Engineer: The target is a bacterial type II secretion system protein GspE N-terminal domain-containing protein: MAIEEYEKRFGAIAVEQGYISLEQLLEAMKVQVTEDIEQKKHRPIGQILFELGYMSDSQIEEVLDLVVPKNG

The starting antibody Fv, numbered sequentially along each chain, is: VH: QVQLVQSGAEVKKPGASVKVSCKVSGYTFRHLIIHWVRQAPGKGLEWMGGFWARRGDAIYAQKFQGRVTMTEDTSTDTAYMELSSLRSEDTAVYYCATADPWFLPFPNLEPWGRGTLVTVSS VL: QSALTQPPSASGSPGQSVTISCTGTSSNVLDDYGLSWYQQHPGKAPKLMIYEASNRPSGVPDRFSGSKSGNTASLTVSGLQAEDEADYYCSSHLDGPITPVFGTGTKVTVL

Structure prediction before any mutation:
């Protein structure tokens, strides 16, 4: 799975599950793009959402389980 | 800081089993995948499988299916790898290494244990 | 399963650069995500040098750089020092998000 595909699925699933709003996802994406441009660094979208306080430990884990199938 | 402490070297006869331990300290064990990677003398790194602590299950490399079991003891934050029906080609250094997939589905392996030499000889 | 292909050896003189290739297969095509490089000195555990194709962990000198073009990754070690003499392994994933596969390994010799 490519990183772009993973990041898209993570965000979409988090919104679909009701854990974040589309507005919160867009805010986190703005942070991510800003860091890519200014710091030449990339934080995963789930890390940004967690550190902004928009997702809990268990919500991160549930979304990851949906993005990453148990068999692989 | 994360530390991985592996059990000591072992000498086994063909047909026996070996169980290697890997104690994790300085990090949240539940977040980790504990990978097991072996290296025969003069050879490359060979992934054997990984135990995902949060999910409580393992994924094994096809080559080792049926001979390897990966388990854990959450009360001691210790992972185990048991390899059965040992043969001389199983002589290798067995490493545990950790990955933290909590934010990433394809995490790198860091840190690594120092390795456990298992010698299979008659 | 399938190993990623690396040259068995590479060499350079102190101060020179060496580049090591790592080629994926049709069934294990490289991407940036999950592409890592490990350094291993004799008798020691592997150490992570590059992750996500080109990122360096804290404490790894900037003379180590990684890149990827198509289905081939490259590790370049510039300004070679004696301590860079080691085995180097690339790693990627199989068709699955948490199943690493290693390259065949490259022994780097500093002349």
């Amino acid at each position: 799975m490519a990183i772009e595909e993973y990041e898209k699925r993570f965000g979409a699933i988090a919104v679909e599950q009701g854990y974040i709003s589309l507005e919160q996802l867009l805010e986190a994406m703005k942070v991510q793009v800003t860091e890519d441009i200014e710091q030449k660094k990339h934080r995963p979208i789930g890390q940004i959402l967690f550190e902004l306080g928009y997702m809990s430990d268990s919500q991160i884990e549930e979304v990851l389980d949906l993005v990453v199938p148990k068999n692989g | 800081q994360v530390q991985l402490v592996q059990s000591g070297a072992e000498v086994k006869k063909p047909g026996a089993s070996v169980k290697v331990s890997c104690k994790v300290s300085g990090y949240t064990f539940r977040h980790l995948i504990i990978h097991w990677v072996r290296q025969a003398p003069g050879k490359g790194l060979e992934w054997m499988g990984g135990f995902w602590a949060r999910r409580g299950d393992a994924i094994y490399a096809q080559k080792f299916q049926g001979r390897v079991t990966m388990t854990e003891d959450t009360s001691t934050d210790t992972a185990y790898m048991e390899l059965s029906s040992l043969r001389s080609e199983d002589t290798a250094v067995y490493y545990c290494a950790t990955a933290d997939p909590w934010f990433l589905p394809f995490p790198n392996l860091e840190p690594w244990g120092r390795g456990t030499l298992v010698t299979v000889s008659s | 399963q399938s190993a990623l292909t690396q040259p068995p050896s590479a060499s350079g003189s102190p101060g020179q650069s060496v580049t090591i290739s790592c080629t994926g297969t049709s069934s294990n095509v490289l991407d940036d995500y999950g592409l890592s490089w490990y350094q291993q000195h004799p008798g020691k555990a592997p150490k992570l040098m590059i992750y996500e194709a080109s990122n360096r962990p804290s404490g790894v000198p900037d003379r180590f750089s990684g890149s990827k073009s198509g289905n081939t990754a490259s590790l370049t070690v510039s300004g070679l020092q004696a301590e860079d003499e080691a085995d180097y392994y690339c790693s990627s994933h199989l068709d699955g998000p948490i199943t690493p596969v290693f390259g065949t390994g490259t022994k780097v010799t500093v002349l």

Where do they meet?

Analyst: The heavy-chain arginines Arg30, Arg54 and Arg55 face the target's acidic Glu61 and Asp65. The CDR-H3 loop lies against target Tyr6, Pro44, Phe50 and Ile60, and the light chain reaches target Ile3 and Val68. Every structure and change in binding here is computed, not measured.

Engineer: What happens with leucine in place of heavy-chain Trp102 and arginine in place of heavy-chain Pro105, both in CDR-H3?

Analyst: Predicted affinity is about unchanged. The tryptophan covers target Phe50, Asp57 and Ile60, while leucine keeps only Ile60. Arginine trades the proline's packing on target Tyr6 and Val68 for a hydrogen bond to Gln47. Gains and losses may cancel. The starting design remains the template, our best design so far.

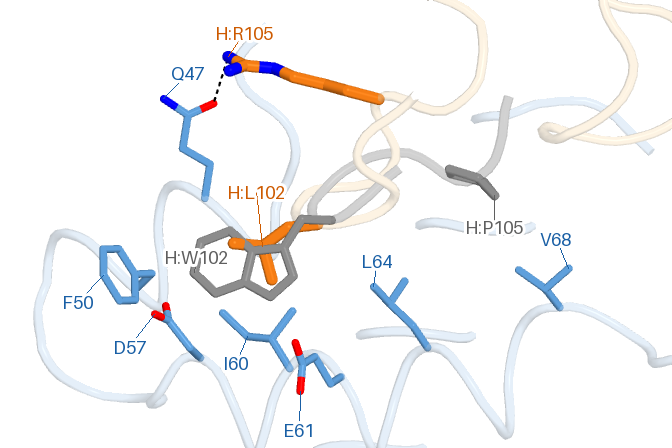
Heavy-chain Leu102 and Arg105 near target Gln47, Phe50 and Ile60, with old side chains gray, new ones orange and target residues blue. The close-ups each come from a single predicted structure, whose polar contacts are dashed; a bond that most other predictions lack is treated as absent in the text.

Engineer: And methionine in place of heavy-chain Leu104?

Analyst: The calculation is indifferent, so leucine stays. It rests against target Pro44, which methionine only grazes. Heavy-chain Phe106 picks up target Ala2, but heavy-chain Asp57 loses its salt bridge to target Lys70.

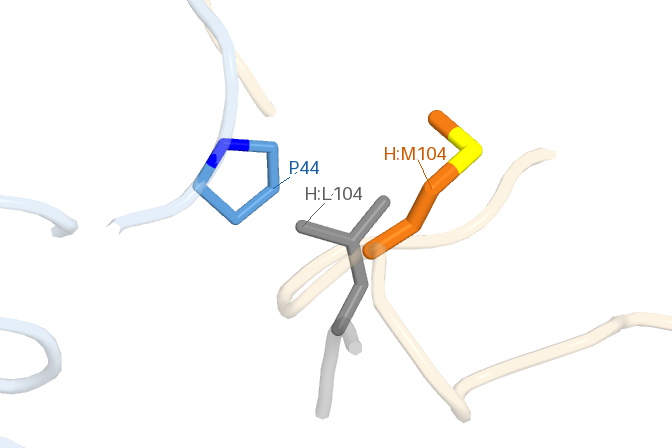
Methionine in place of heavy-chain Leu104, with target Pro44.

Engineer: What about histidine in place of heavy-chain Arg55, in CDR-H2, with tyrosine in place of heavy-chain Phe103?

Analyst: The pair is expected to hurt, and yields no reliable pose. In the template, the arginine forms a salt bridge with target Asp65 and hydrogen-bonds to the Val68 backbone, while the phenylalanine lies against target Gly46, Gln47 and Phe50. Histidine is shorter and mostly neutral, and tyrosine adds a hydroxyl. Either could be responsible.

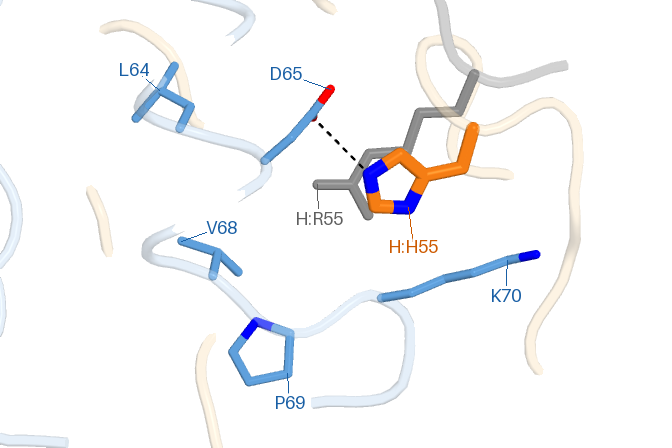
Histidine in place of heavy-chain Arg55, with target Asp65, Val68 and Pro69.

Engineer: Suppose the only mutation is valine in place of heavy-chain Arg55.

Analyst: Predicted affinity falls, and the complex cannot be placed with confidence. Valine's side chain has neither charge nor hydrogen-bond donors, so it presumably cannot replace the links to target Asp65 and Val68.

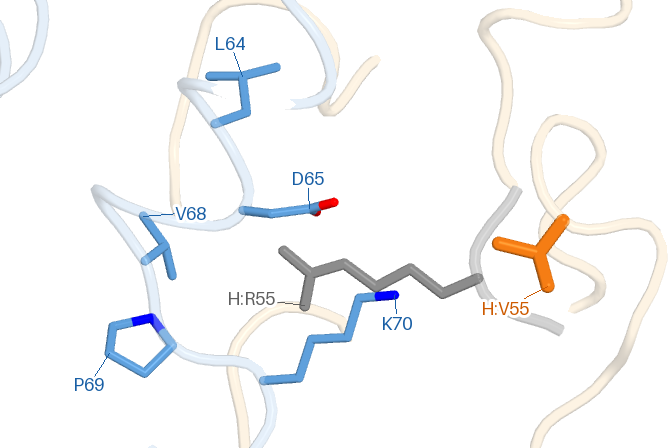
Valine in place of heavy-chain Arg55, with target Asp65 and Val68.

Engineer: How does arginine in place of light-chain Tyr33, in CDR-L1, fare?

Analyst: It is expected to be a weaker binder. The tyrosine packs against target Ile3, and a flexible, charged chain may cover that hydrophobic residue less well than a ring. With the pose uncertain, that is only an inference.

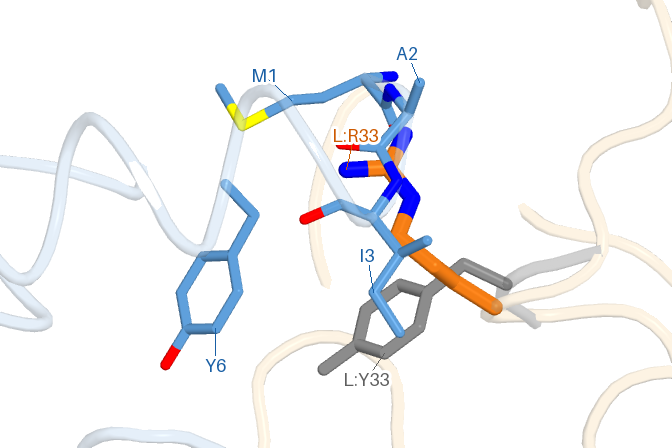
Arginine in place of light-chain Tyr33, overlaid on the template's pose near target Ile3 and Tyr6.

Engineer: What does glutamate in place of heavy-chain Arg55 do?

Analyst: The calculation disfavors it and finds no dependable pose. Glutamate would put a negative charge beside target Asp65. Since neutral valine also loses ground, the missing arginine probably matters apart from any repulsion.

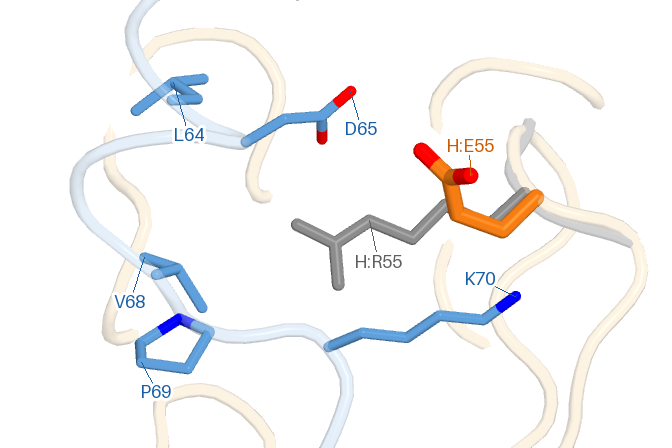
Glutamate in place of heavy-chain Arg55, overlaid on the template's pose near target Asp65 and Val68.

Engineer: This trial has glutamine in place of heavy-chain Ile59, arginine in place of heavy-chain Leu104 and leucine in place of light-chain Asp31. The result?

Analyst: Predicted affinity drops. In the template, the isoleucine has no lasting contact, the aspartate brushes target Ala2 and the leucine meets target Pro44. A charge at that nonpolar contact could be costly, but without a trustworthy pose or separate mutations, the cause stays open. The template is still the starting design.

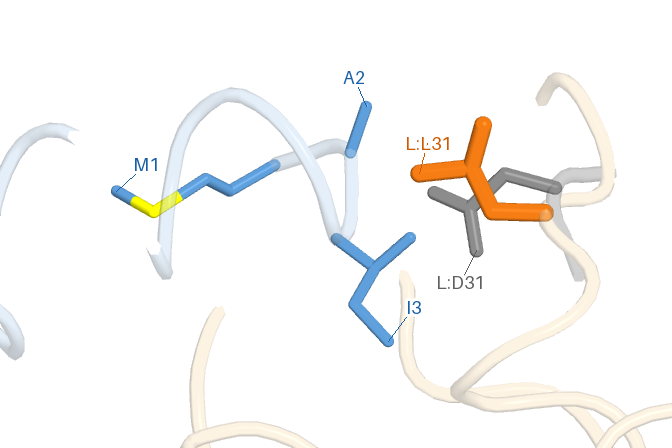
Leucine in place of light-chain Asp31, overlaid on the template's pose near target Met1, Ala2 and Ile3.

Engineer: What about alanine in place of heavy-chain Pro101, threonine in place of heavy-chain Pro107 and glutamine in place of light-chain Asn55?

Analyst: Predicted affinity rises sharply, and this becomes the template. The asparagine, in CDR-L2, has no steady contact, whereas the longer glutamine hydrogen-bonds to the backbone of target Lys40 and packs against Lys41. Heavy-chain position 101 still only skims target Leu64, and 107 stays clear of the target, though removing prolines may let CDR-H3 settle differently. Heavy-chain Pro105 now rests on target Ile3. No single mutation can take the credit.

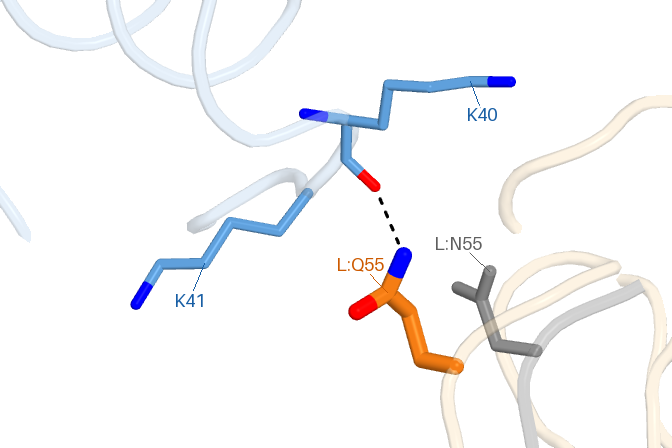
Glutamine in place of light-chain Asn55, with target Lys40 and Lys41.

Engineer: On that template, what does arginine in place of heavy-chain Pro105 do alone?

Analyst: It is expected to hurt badly. Arginine gives up the proline's contact with target Ile3, instead hydrogen-bonding to the His42 backbone and lying against Pro44. Heavy-chain Phe103 loses target Pro44, and heavy-chain Leu104 moves from target Tyr6 to Phe10 and Leu64. Proline seems to support this template's loop arrangement, since the same mutation belongs to a neutral pair on the starting design.

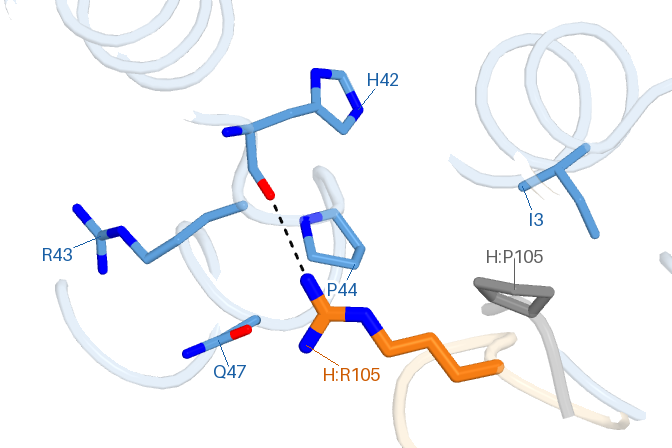
Arginine in place of heavy-chain Pro105, with target Ile3, His42 and Pro44.

Engineer: And arginine in place of light-chain Tyr33 with lysine in place of light-chain Gly34?

Analyst: That design is expected to be a weaker binder. Arginine keeps the tyrosine's present contacts with target Ile3 and His42, and lysine reaches target Met1, Ala2 and Ile3, where glycine hardly touches. However, light-chain Gln55 loses its bond to target Lys40, and CDR-H3 contacts reshuffle. The local gains may come at the expense of the wider fit.

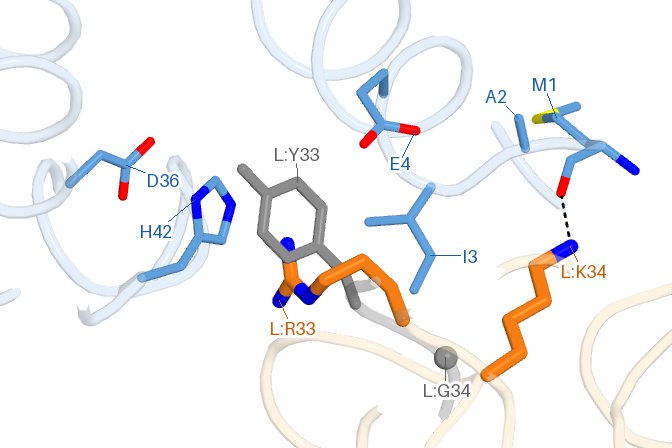
Light-chain Arg33 and Lys34, with target Met1, Ala2, Ile3 and His42.

Engineer: Take threonine in place of heavy-chain Pro105, aspartate in place of light-chain Tyr33 and methionine in place of light-chain Gly96.

Analyst: The calculation strongly disfavors the set, and no credible pose emerges. The proline and tyrosine both cover target Ile3 in the template, so polar replacements may strip that patch. Methionine also adds bulk where glycine just reaches target Tyr6. Their separate effects are unknown.

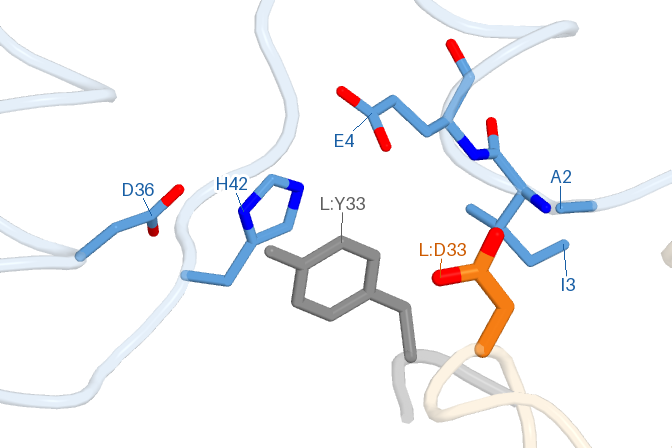
Aspartate in place of light-chain Tyr33, overlaid on the template's pose near target Ile3, Glu4 and His42.

Engineer: What about proline in place of light-chain His93, in CDR-L3?

Analyst: It is expected to help, and joins the template. Both residues pack against target Ile3, but light-chain Asp31 now shifts from target Ala2 to Ile3, hydrogen-bonding to its backbone. Heavy-chain Phe103 also gains target Gly46. A compact, nonpolar ring may seat the light chain better around the isoleucine.

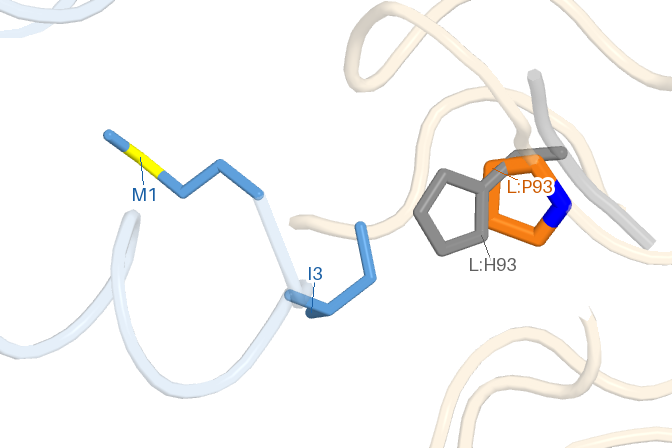
Proline in place of light-chain His93, with target Met1 and Ile3.

Engineer: How about leucine in place of heavy-chain Trp102, glycine in place of heavy-chain Thr107 and arginine in place of light-chain Tyr33?

Analyst: Predicted affinity falls, so none is kept. Leucine retains target Asp57 and Ile60 but loses Phe50. Arginine preserves packing on target Ile3, Glu4 and His42, adding a hydrogen bond to His42. Neither threonine nor glycine has a steady contact. The contacts don't explain the decline, although glycine could loosen the loop.

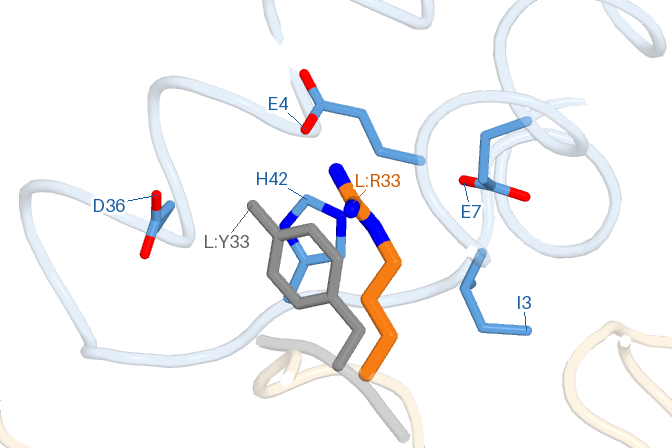
Arginine in place of light-chain Tyr33, with target Ile3, Glu4 and His42.

Engineer: And leucine in place of heavy-chain Trp102 by itself?

Analyst: The calculation favors it, making this the template. Leucine again holds target Asp57 and Ile60, while heavy-chain Phe103 takes over target Phe50 and heavy-chain Phe106 reaches target Leu64. The smaller side chain may let its neighbours move in. Those gains appear in the previous trial too, which points to the glycine, the arginine or both as the liability there.

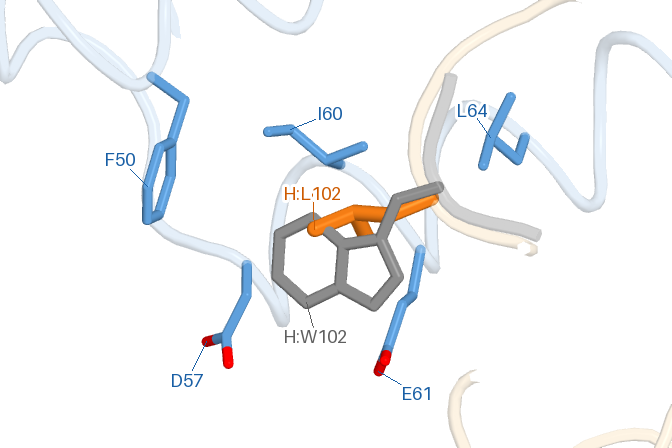
Leucine in place of heavy-chain Trp102, with target Phe50, Asp57, Ile60 and Leu64.

Engineer: What follows from lysine in place of heavy-chain His31, in CDR-H1, and tryptophan in place of light-chain Ile98?

Analyst: This is expected to be a stronger binder, and both mutations enter the template. Histidine only brushes target Glu61, whereas lysine forms a salt bridge with target Asp57. Tryptophan, like isoleucine, skims target Val68, and also grazes Asn71, whose backbone gains a hydrogen bond from heavy-chain Asp57. The added positive charge suits this acidic helix, but the trial doesn't isolate it.

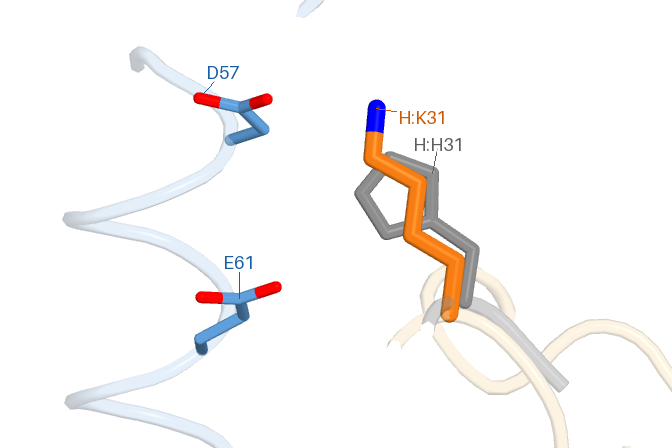
Lysine in place of heavy-chain His31, with target Asp57 and Glu61.

Engineer: And lysine in place of heavy-chain Arg30, with tryptophan in place of light-chain Glu52?

Analyst: Predicted affinity holds about level, so the template stands. The new lysine loses the arginine's salt bridge to target Glu61, though heavy-chain Lys31 picks that partner up. Tryptophan packs against target His42 and Pro44, which glutamate scarcely reaches, but the added contact brings no clear net benefit.

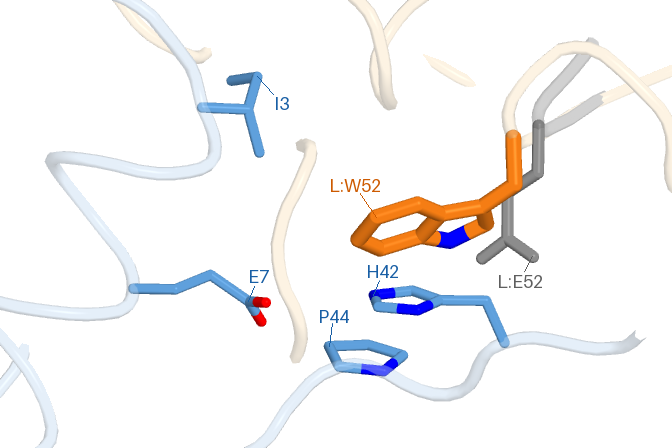
Tryptophan in place of light-chain Glu52, with target His42 and Pro44.

Engineer: Which design comes out best overall?

Analyst: The one carrying heavy-chain Lys31, Ala101, Leu102 and Thr107 with light-chain Gln55, Pro93 and Trp98. Its modelled interface is confident, and it is expected to be a much stronger binder than the start: VH: QVQLVQSGAEVKKPGASVKVSCKVSGYTFRKLIIHWVRQAPGKGLEWMGGFWARRGDAIYAQKFQGRVTMTEDTSTDTAYMELSSLRSEDTAVYYCATADALFLPFTNLEPWGRGTLVTVSS VL: QSALTQPPSASGSPGQSVTISCTGTSSNVLDDYGLSWYQQHPGKAPKLMIYEASQRPSGVPDRFSGSKSGNTASLTVSGLQAEDEADYYCSSPLDGPWTPVFGTGTKVTVL

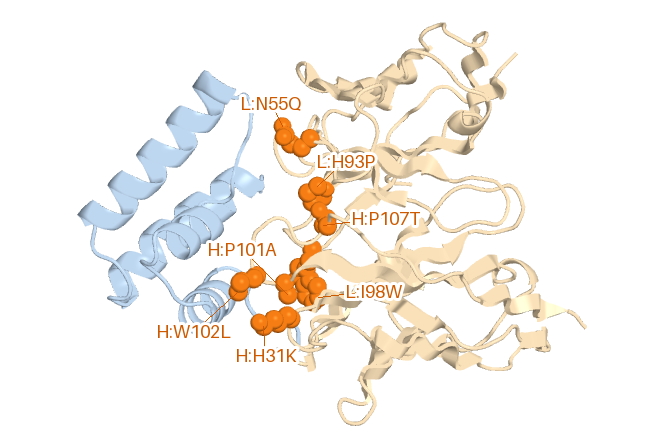
The final complex, with the target pale blue, the binder pale orange and the changed side chains as orange spheres.

Engineer: So what does this target want from a binder?

Analyst: The predictions favor positive side chains facing target Asp57, Glu61 and Asp65, supplied by heavy-chain Arg30, Lys31, Arg54 and Arg55. They favor a hydrophobic CDR-H3, with heavy-chain Leu102 on target Ile60, heavy-chain Phe103 across target Pro44 and Phe50, and heavy-chain Leu104 and Phe106 on target Tyr6 and Leu64 respectively. Target Ile3 appears to prefer rings, namely heavy-chain Pro105 and light-chain Tyr33 and Pro93. Light-chain Gln55 offers a polar link to the target's Lys40 backbone, though it is only tested alongside the removal of the CDR-H3 prolines at 101 and 107.

The calculations argue against replacing heavy-chain Arg55, putting a charge at light-chain 33, or exchanging heavy-chain Pro105 for arginine in the improved loop. They also favor leucine over the bulkier tryptophan at heavy-chain 102, apparently because a side chain's worth depends on how well its neighbours can fit.